The target is a response regulator from Escherichia coli, possibly a single domain of it.

Target sequence: MIKILIVDDNKSRIEKLKSSLTELITKNMIRIDEKYTSDAAKIALKLNQYDYLILDVFLPKKDNYSPDERNGLGLLKQINSDSKFYSPKKIVGITAYLNDISRYEYEFREYASIIFEARRNDTGWLESIKKIIEKDVESQVSYNLNENDSVLITVHG

Starting binder sequence: NNGKSLMSDEEFRAMVADRMEVYRDLPENFYKFFLKVMRDPTYSEAQKEYLRQQYRIYMRAAAARAQ

Here is the predicted structure of the unmutated complex.
């Protein structure tokens, strides 16, 4: 079972992503945990190993705080520096405003495998994330039946 | 023991065993964990030496799976 943590204060965006993954959820191929702040995400990442961290670049620190790119980046820095945090197998960034992260994009790309722009009227990012997860689900089944050589080279997961 | 800063040896060994299991097929993630421990001054030299020994075991097991 693929374990996914979504960290995003936009609950409508979370529900869109979960809806696009409904088939995998109902087949028990993935499990999704949701957090809405960087502080809540820290607690979850100290307790659980996730296969995916899907992270909004602009997060509030706590409920009712304003979103800030420093909270998302700070979370990524802690995952990378604090031994008590589990490191997710893959980190996927999402943002409503790709142009707004150009100042910090280099730092985010040091930690995130990919960043998607999740525009309100666009479903392309949903399909892209779905394809990545589906390929990983299929690859894990196929890989368990086949040779293991590529696991050590390609960081399977 | 309040004289130990943050983590007992028993807790430390449990954390290492857990990370060796959860990162079994993720050598980059286990290496990042190794570095995080080595760079953290709150772990004792004995704890860091224990992890060095476990890292060698981990790498040997990973190499055996590659064959």
């Amino acid at each position: 079972m693929i374990k996914i943590l979504i960290v995003d204060d936009n609950k409508s965006r979370i529900e869109k992503l979960k809806s696009s993954l409904t088939e995998l959820i109902t087949k028990n191929m993935i499990r999704i945990d949701e957090k809405y702040t960087s502080d809540a995400a820290k607690i979850a990442l100290k307790l659980n190993q996730y296969d995916y961290l899907i992270l909004d670049v602009f997060l509030p620190k706590k409920d009712n705080y304003s979103p800030d790119e420093r909270n998302g980046l700070g979370l990524l820095k802690q995952i990378n520096s604090d031994s008590k945090f589990y490191s997710p197998k893959k980190i996927v960034g999402i943002t409503a405003y790709l142009n707004d992260i150009s100042r910090y994009e280099y730092e985010f790309r040091e930690y995130a495998s990919i960043i998607f722009e999740a525009r309100r009227n666009d479903t392309g990012w949903l399909e892209s994330i779905k394809k990545i997860i589906e390929k990983d689900v299929e690859s894990q089944v196929s890989y368990n039946l086949n040779e293991n050589d590529s696991v050590l080279i390609t960081v399977h997961g | 023991n309040n004289g130990k800063s943050l983590m007992s040896d028993e807790e430390f060994r449990a954390m290492v065993a857990d990370r060796m299991e959860v990162y079994r097929d993720l050598p980059e993630n286990f290496y990042k964990f190794f570095l995080k421990v080595m760079r953290d001054p709150t772990y004792s030299e004995a704890q860091k030496e224990y992890l060095r020994q476990q890292y060698r075991i981990y790498m040997r097991a990973a190499a055996a799976r590659a064959q």

All structures and all effects of sequence changes described here are computed predictions, not measurements.

## Design 1: M15S + L26M

Binder M15, in helix 1, grazes target S83, while L26, in the following loop, rests against target K89. When M15S + L26M is modeled, the complex is strongly destabilized. The binder has no reliable placement, so its new contacts are unknown. Serine removes much of a hydrophobic side chain, but either substitution could be responsible.

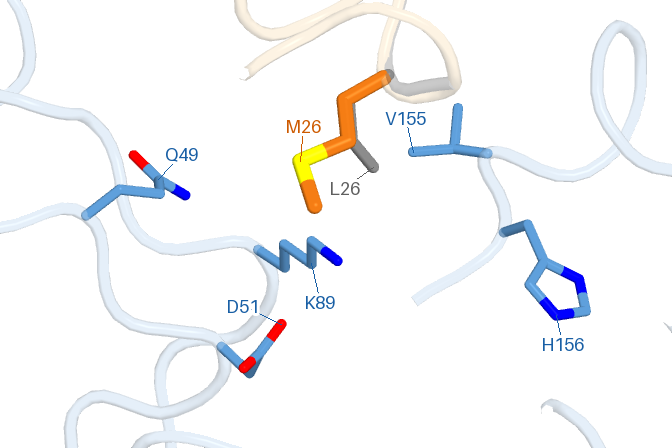
L26M laid onto the earlier pose near target Q49 and K89, with the old side chain gray, the new one orange and target residues blue. In every panel, a dashed line is a polar contact in that particular model; the description keeps to bonds found in a majority of the models.

## Design 2: L26D + S44T + A66Q

Binder L26 lies against target K89; S44 in a loop and A66 in helix 3 make no lasting target contact. Applied to the running best, these substitutions are predicted to be about binding-neutral.

D26 only brushes K89, so the opposite charges bring no evident benefit. Binder N29 trades its hydrogen bond to the target S87 backbone for packing against that residue. The starting design is kept.

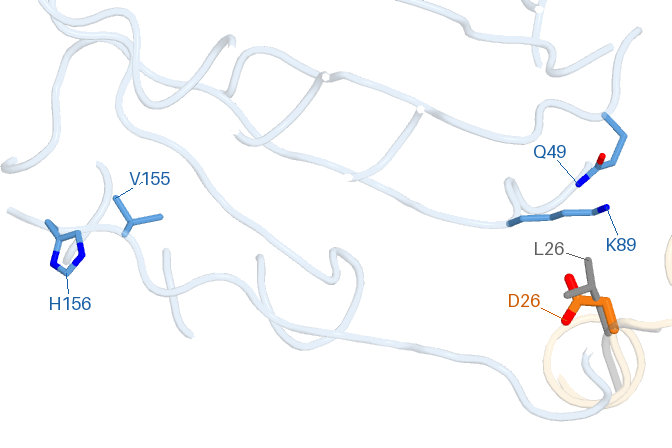
L26D near target Q49, K89, V155 and H156.

## Design 3: M15S + L26D + E28Y

Binder M15 lightly touches target S83, L26 meets target K89, and E28 in helix 2 has no persistent partner on the target. If all three are replaced, predicted binding goes down sharply, and the pose becomes uncertain.

L26D was tolerated in design 2, whereas M15S has now appeared in both large losses. This suggests that position 15 needs bulk, although M15S is never tested alone.

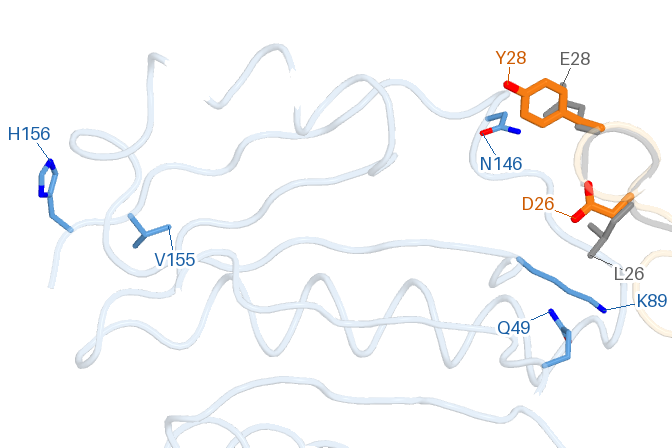
L26D and E28Y near target Q49, K89 and N146.

## Design 4: V22A

Binder V22, in helix 1, sits against target Q49 and Y86. With V22A, the binder is expected to bind more weakly than the running best.

Alanine still reaches both residues, but its lone methyl group probably fills the space less well. Binder K36 also loses its hydrogen bond to the target F85 backbone, hinting at a shift elsewhere in the interface.

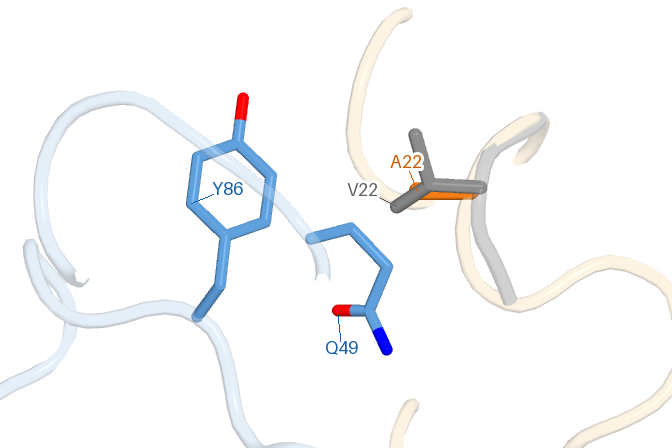
V22A beside target Q49 and Y86.

## Design 5: L26M + N29L

Binder L26 contacts target K89, and N29 in helix 2 hydrogen-bonds to the backbone of target S87 and P88. I'd call L26M + N29L a predicted winner for binding, and it becomes the running best.

M26 keeps the K89 contact, while L29 lightly touches target Q49, S87, P88 and K89. Hydrogen bonds must repay the cost of displacing water, so nonpolar cover may serve this patch better. Neither substitution can be credited separately.

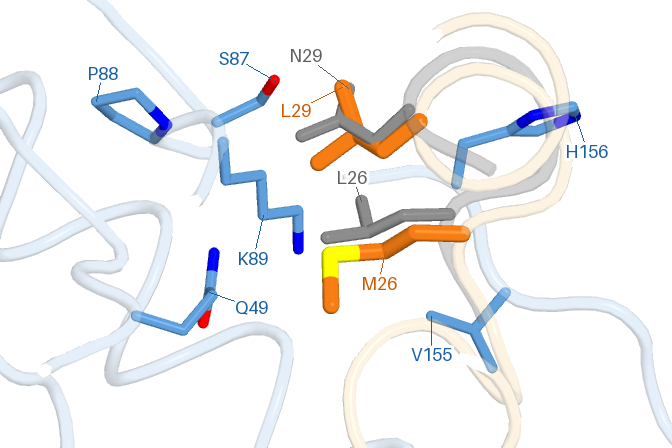
N29L and L26M near target Q49, S87, P88 and K89.

## Design 6: R19K + F33V + K36Y

Binder R19 lies along target Y86 and hydrogen-bonds to it, and F33 leans on target S83. Binder K36 hydrogen-bonds to the backbone of target I79, D82 and F85 while nestling against N80 through S83. Modeling these substitutions together greatly destabilizes the complex, leaving no dependable pose.

K36Y is a natural suspect, because tyrosine cannot reproduce the way lysine's charged tip donates to several backbone carbonyls. The other substitutions may contribute too.

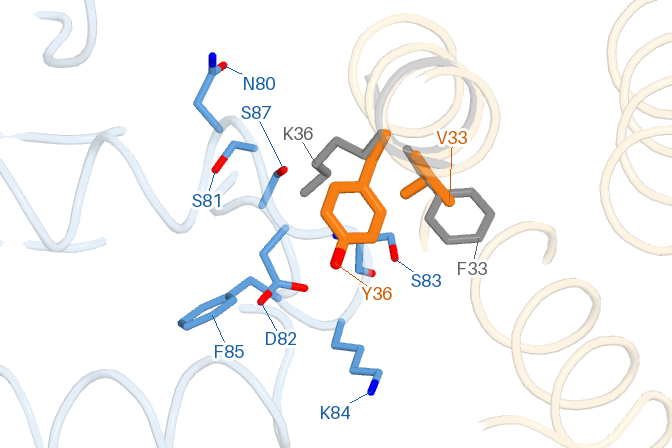
K36Y and F33V laid onto the earlier pose near target N80 through F85 and S87.

## Design 7: Q53E + A64E

Binder Q53 and A64 are in helix 3, and neither steadily touches the target. Applied to the running best, Q53E + A64E is roughly binding-neutral in the prediction. The glutamates also stay clear of the target, which likely explains why the added charge matters little. They are not carried forward.

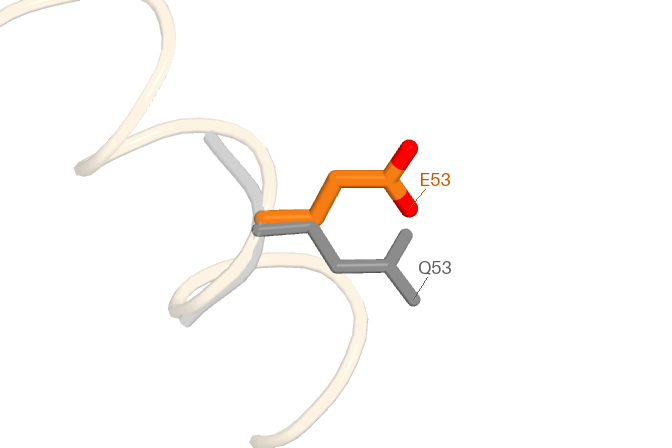
Q53E, with no target residue close enough to draw.

## Design 8: F33Q

Binder F33, in helix 2, sets its ring against target S83. If F33Q is applied, predicted binding goes up, making this the running best.

Q33 hydrogen-bonds to the S83 backbone, and binder Y43 now packs against S83 as well. An amide probably suits this polar loop because it can pair with a backbone group that a phenyl ring merely covers.

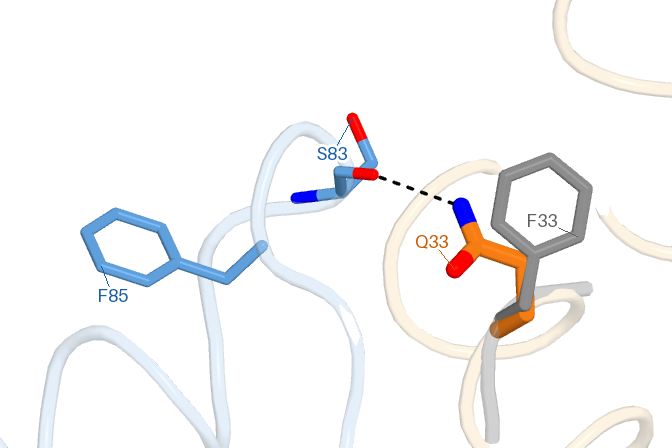
F33Q beside target S83 and F85.

## Design 9: M26D + L29F

Binder M26 rests against target K89, and L29 now sits against target S87. With M26D + L29F, the binder is predicted to bind far more weakly than the running best, and its position is unresolved.

Phenylalanine may be too bulky at 29. Aspartate at 26 was tolerated in design 2, but with different neighbors, so it cannot be cleared here.

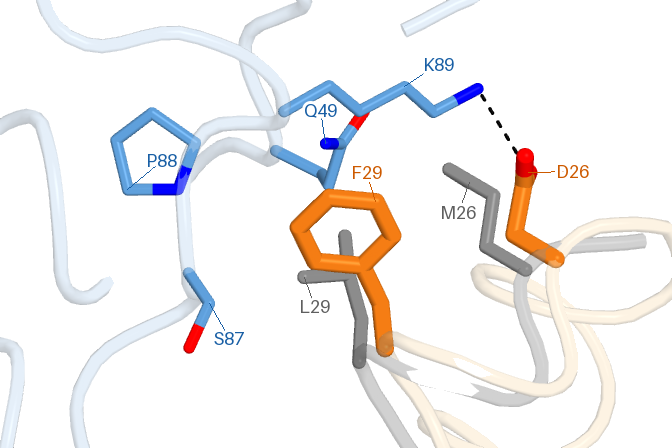
L29F and M26D near target Q49, S87, P88 and K89.

## Design 10: R24P + M26L + Y50E

Binder M26 touches target K89, while R24 in the same loop and Y50 in helix 3 lack stable target contacts. I'd call this combination a heavy loser for predicted binding, with no trustworthy pose.

Leucine at 26 served in the starting design, which casts suspicion on the other substitutions. Proline restricts the loop backbone, and replacing tyrosine with glutamate could disturb the binder's own packing.

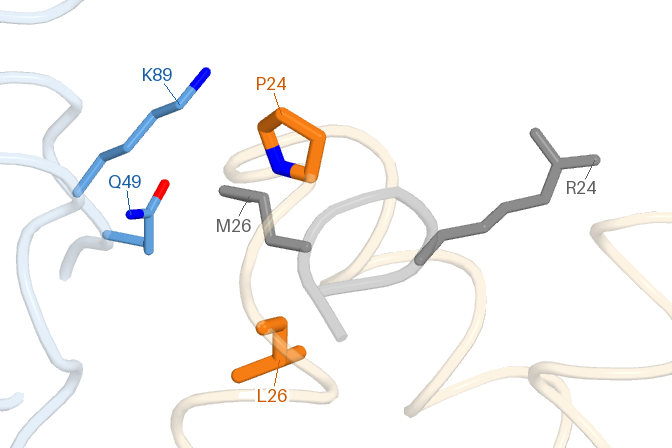
M26L and R24P laid onto the earlier pose near target Q49 and K89.

## Design 11: D25N

Binder D25 lies in the loop between helices 1 and 2, without a consistent target contact. When D25N is modeled, the complex is strongly destabilized.

N25 does not engage the target either. Binder L29 loses its packing against target S87, and Y23 gains a hydrogen bond to target Q49. The loop may have shifted, but these contacts do not readily explain so large a loss.

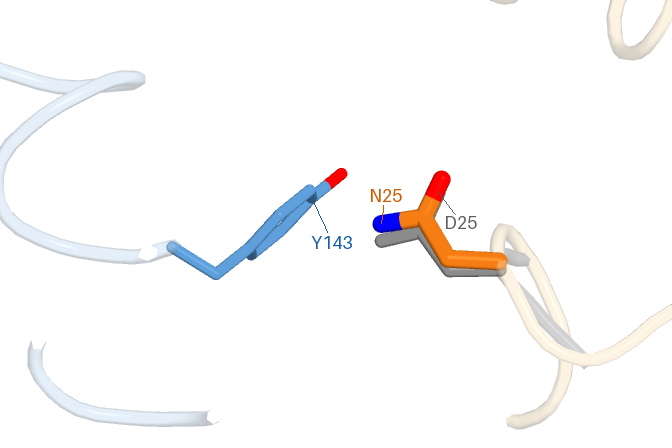
D25N with target Y143.

## Design 12: M15F + M20Q + D25N

Binder M15 just reaches target S83; M20 in helix 1 and D25 in the loop have no regular target partners. Applied to the running best, this combination is predicted to favor binding, and all three substitutions are carried forward.

F15 packs against S83, while Q20 and N25 stay off the target. Fuller contact from the ring is a plausible reason, consistent with the losses involving M15S, but it is not isolated. D25N was very costly alone, so its effect evidently depends on the accompanying substitutions.

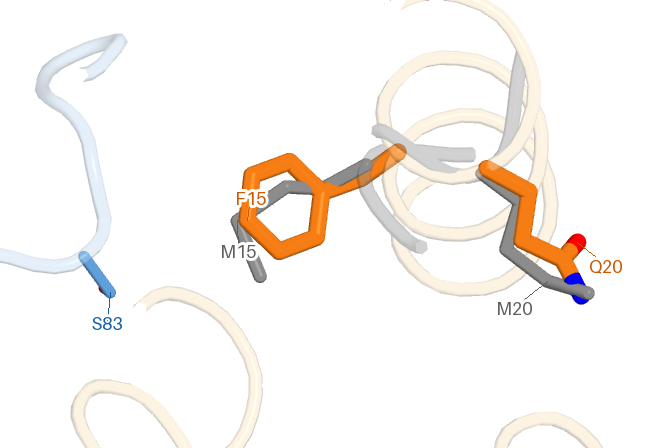
M15F and M20Q with target S83.

## Design 13: Y23H

Binder Y23, in helix 1, lies against target Q49 and hydrogen-bonds to the target S87 backbone. If Y23H is applied, predicted binding falls steeply.

H23 hydrogen-bonds to Q49 but gives up the packing and the bond to S87. Histidine is probably too short to span the distance that tyrosine's ring and hydroxyl cover.

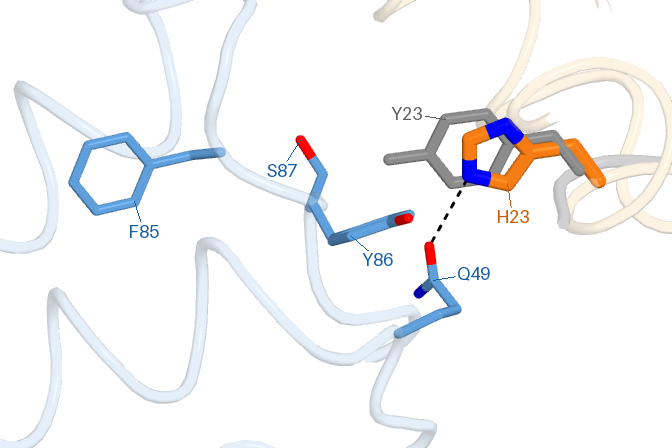
Y23H near target Q49, F85, Y86 and S87.

## Design 14: R24A + M26D + K32R

Of these binder residues, only M26 holds a steady target contact, with K89; R24 is in the loop and K32 in helix 2. This variant is expected to bind much more weakly than the running best, and no clear pose emerges.

M26D recurs from design 9. Methionine's contact with K89 may matter more now than leucine's did at the start, though the other substitutions cloud that inference.

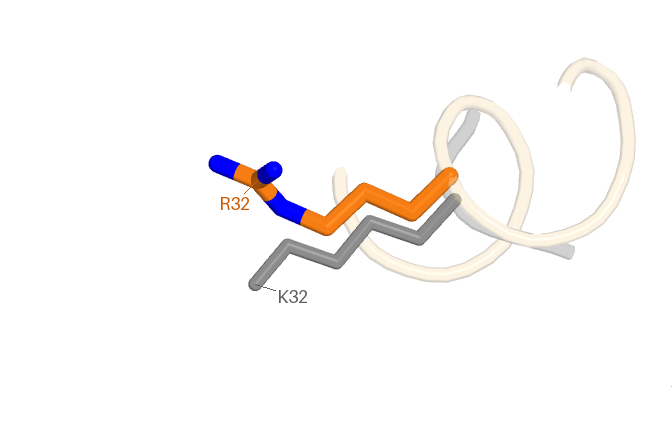
K32R laid onto the earlier pose, with no target residue close enough to draw.

## Design 15: D18R + V22A + L29G

Binder D18, in helix 1, hydrogen-bonds to target Y86 and lies against it. V22 meets target Q49 and Y86, and L29 meets target S87. I'd call this set a major loser in the prediction, with the binder's placement left uncertain.

V22A was already unfavorable alone. In addition, arginine reverses the charge beside Y86, and glycine removes a contacting side chain and may loosen helix 2.

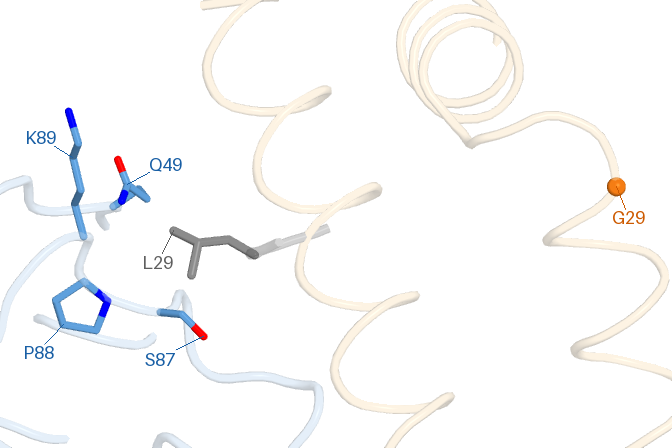
L29G laid onto the earlier pose near target Q49, S87, P88 and K89.

## Design 16: D18H + L29I

Binder D18 provides packing and a hydrogen bond to target Y86, while L29 rests against target S87. Modeled with D18H + L29I, the complex is greatly destabilized.

H18 only skims Y86, without the hydrogen bond, and I29 contacts target K89 instead of S87. Losing the carboxylate could explain the result, as could isoleucine's branching closer to the backbone.

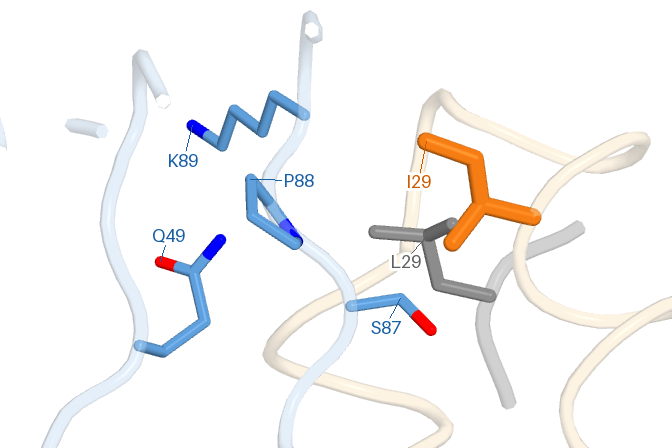
L29I near target Q49, S87, P88 and K89.

## Design 17: K36Y

Binder K36, in helix 2, reaches along target N80 through S83, hydrogen-bonding to S87 and to the backbone of I79, D82 and F85. Applied to the running best, K36Y strongly disfavors predicted binding, and no reliable pose remains.

This isolates the suspect from design 6. Lysine's slender chain and positive tip appear to suit the carbonyls where a target helix ends, whereas tyrosine is broad and uncharged.

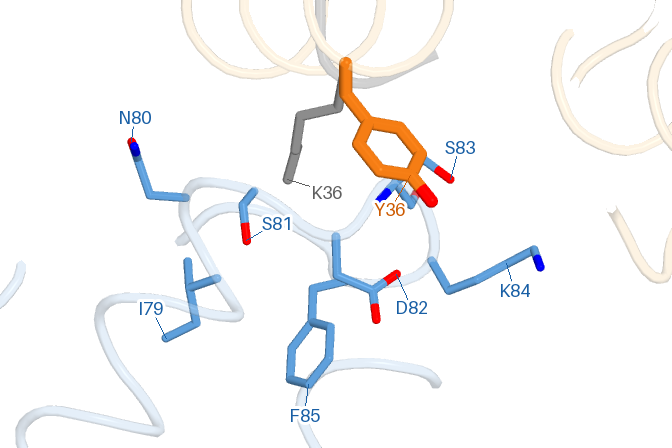
K36Y laid onto the earlier pose near target I79 through F85.

## Design 18: R19P + M26F + Y43F

Binder R19 lies against target Y86, hydrogen-bonding to it and to the K84 backbone. M26 touches target K89, and the loop residue Y43 both packs against and hydrogen-bonds to target S83. If all three are replaced, predicted binding drops sharply, without a settled pose.

Proline removes arginine's donors and probably distorts helix 1, while phenylalanine at 43 lacks the bonding hydroxyl. The contribution of each substitution is unknown.

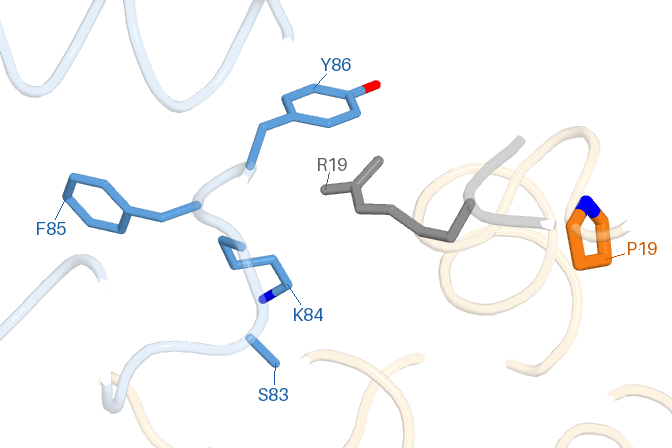
R19P laid onto the earlier pose near target S83, K84, F85 and Y86.

## Design 19: K4E + R19Q + Q33F

Binder K4, near the N-terminus, has no lasting target contact. R19 engages target K84 and Y86, and Q33 hydrogen-bonds to the target S83 backbone. This binder is predicted to bind far more weakly than the running best, and cannot be placed with confidence.

Q33F undoes the favorable substitution of design 8, and glutamine at 19 lacks arginine's reach and charge. Both probably cost something, though neither is isolated here.

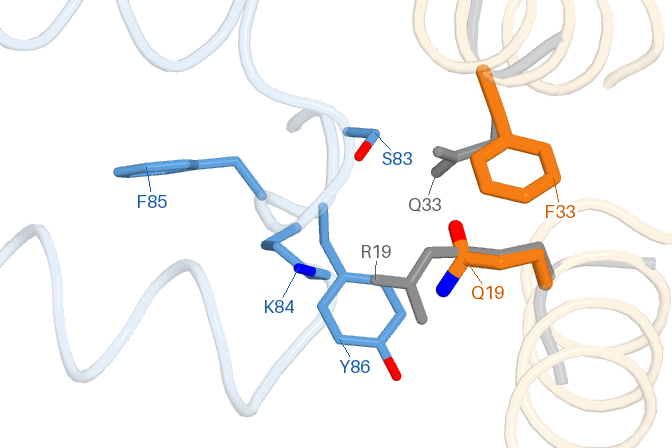
R19Q and Q33F laid onto the earlier pose near target S83, K84, F85 and Y86.

## The overall best

Design 12 is the overall best, carrying M15F + M20Q + D25N + L26M + N29L + F33Q. Its modeled interface is confident, and it is predicted to bind far better than the starting design.

Final binder sequence: NNGKSLMSDEEFRAFVADRQEVYRNMPELFYKQFLKVMRDPTYSEAQKEYLRQQYRIYMRAAAARAQ

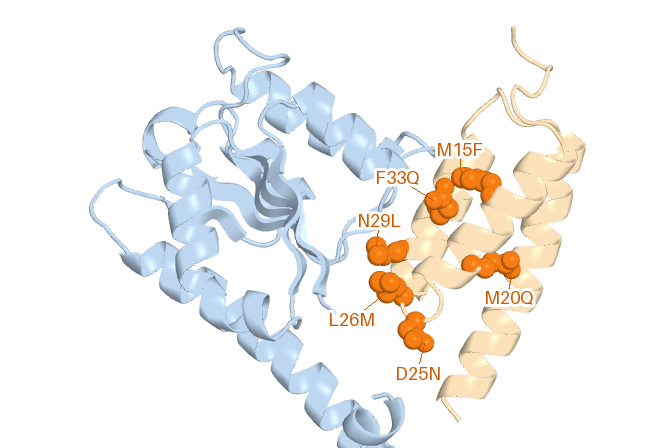
The whole final complex, with the target pale blue, the binder pale orange and side chains that differ from the start as orange spheres.

## What this target wants

The predictions favor a binder that grips target I79 through K89, along with Q49, largely by hydrogen bonds to the backbone. Single substitutions give the firmest guidance: lysine at binder position 36 for the cluster of carbonyls, tyrosine at 23 to reach the S87 backbone, glutamine at 33 for the S83 backbone, and valine over alanine at 22 against Q49 and Y86.

Combined substitutions offer softer support for keeping binder D18 and R19 on target Y86, and Y43 on target S83. Nonpolar side chains complete the modeled interface, with binder F15 on S83, M26 on K89, L29 on S87 and the unvaried M7 on K84.

The predictions argue against aromatic rings at binder positions 33 and 36 and shorter side chains at 22 and 23. More tentatively, they disfavor serine at 15, proline at 19 or 24, and replacing L29 with glycine, isoleucine or phenylalanine. Positions 53 and 64 tolerate added charge, but a residue without target contacts is not necessarily free to change, as D25N shows.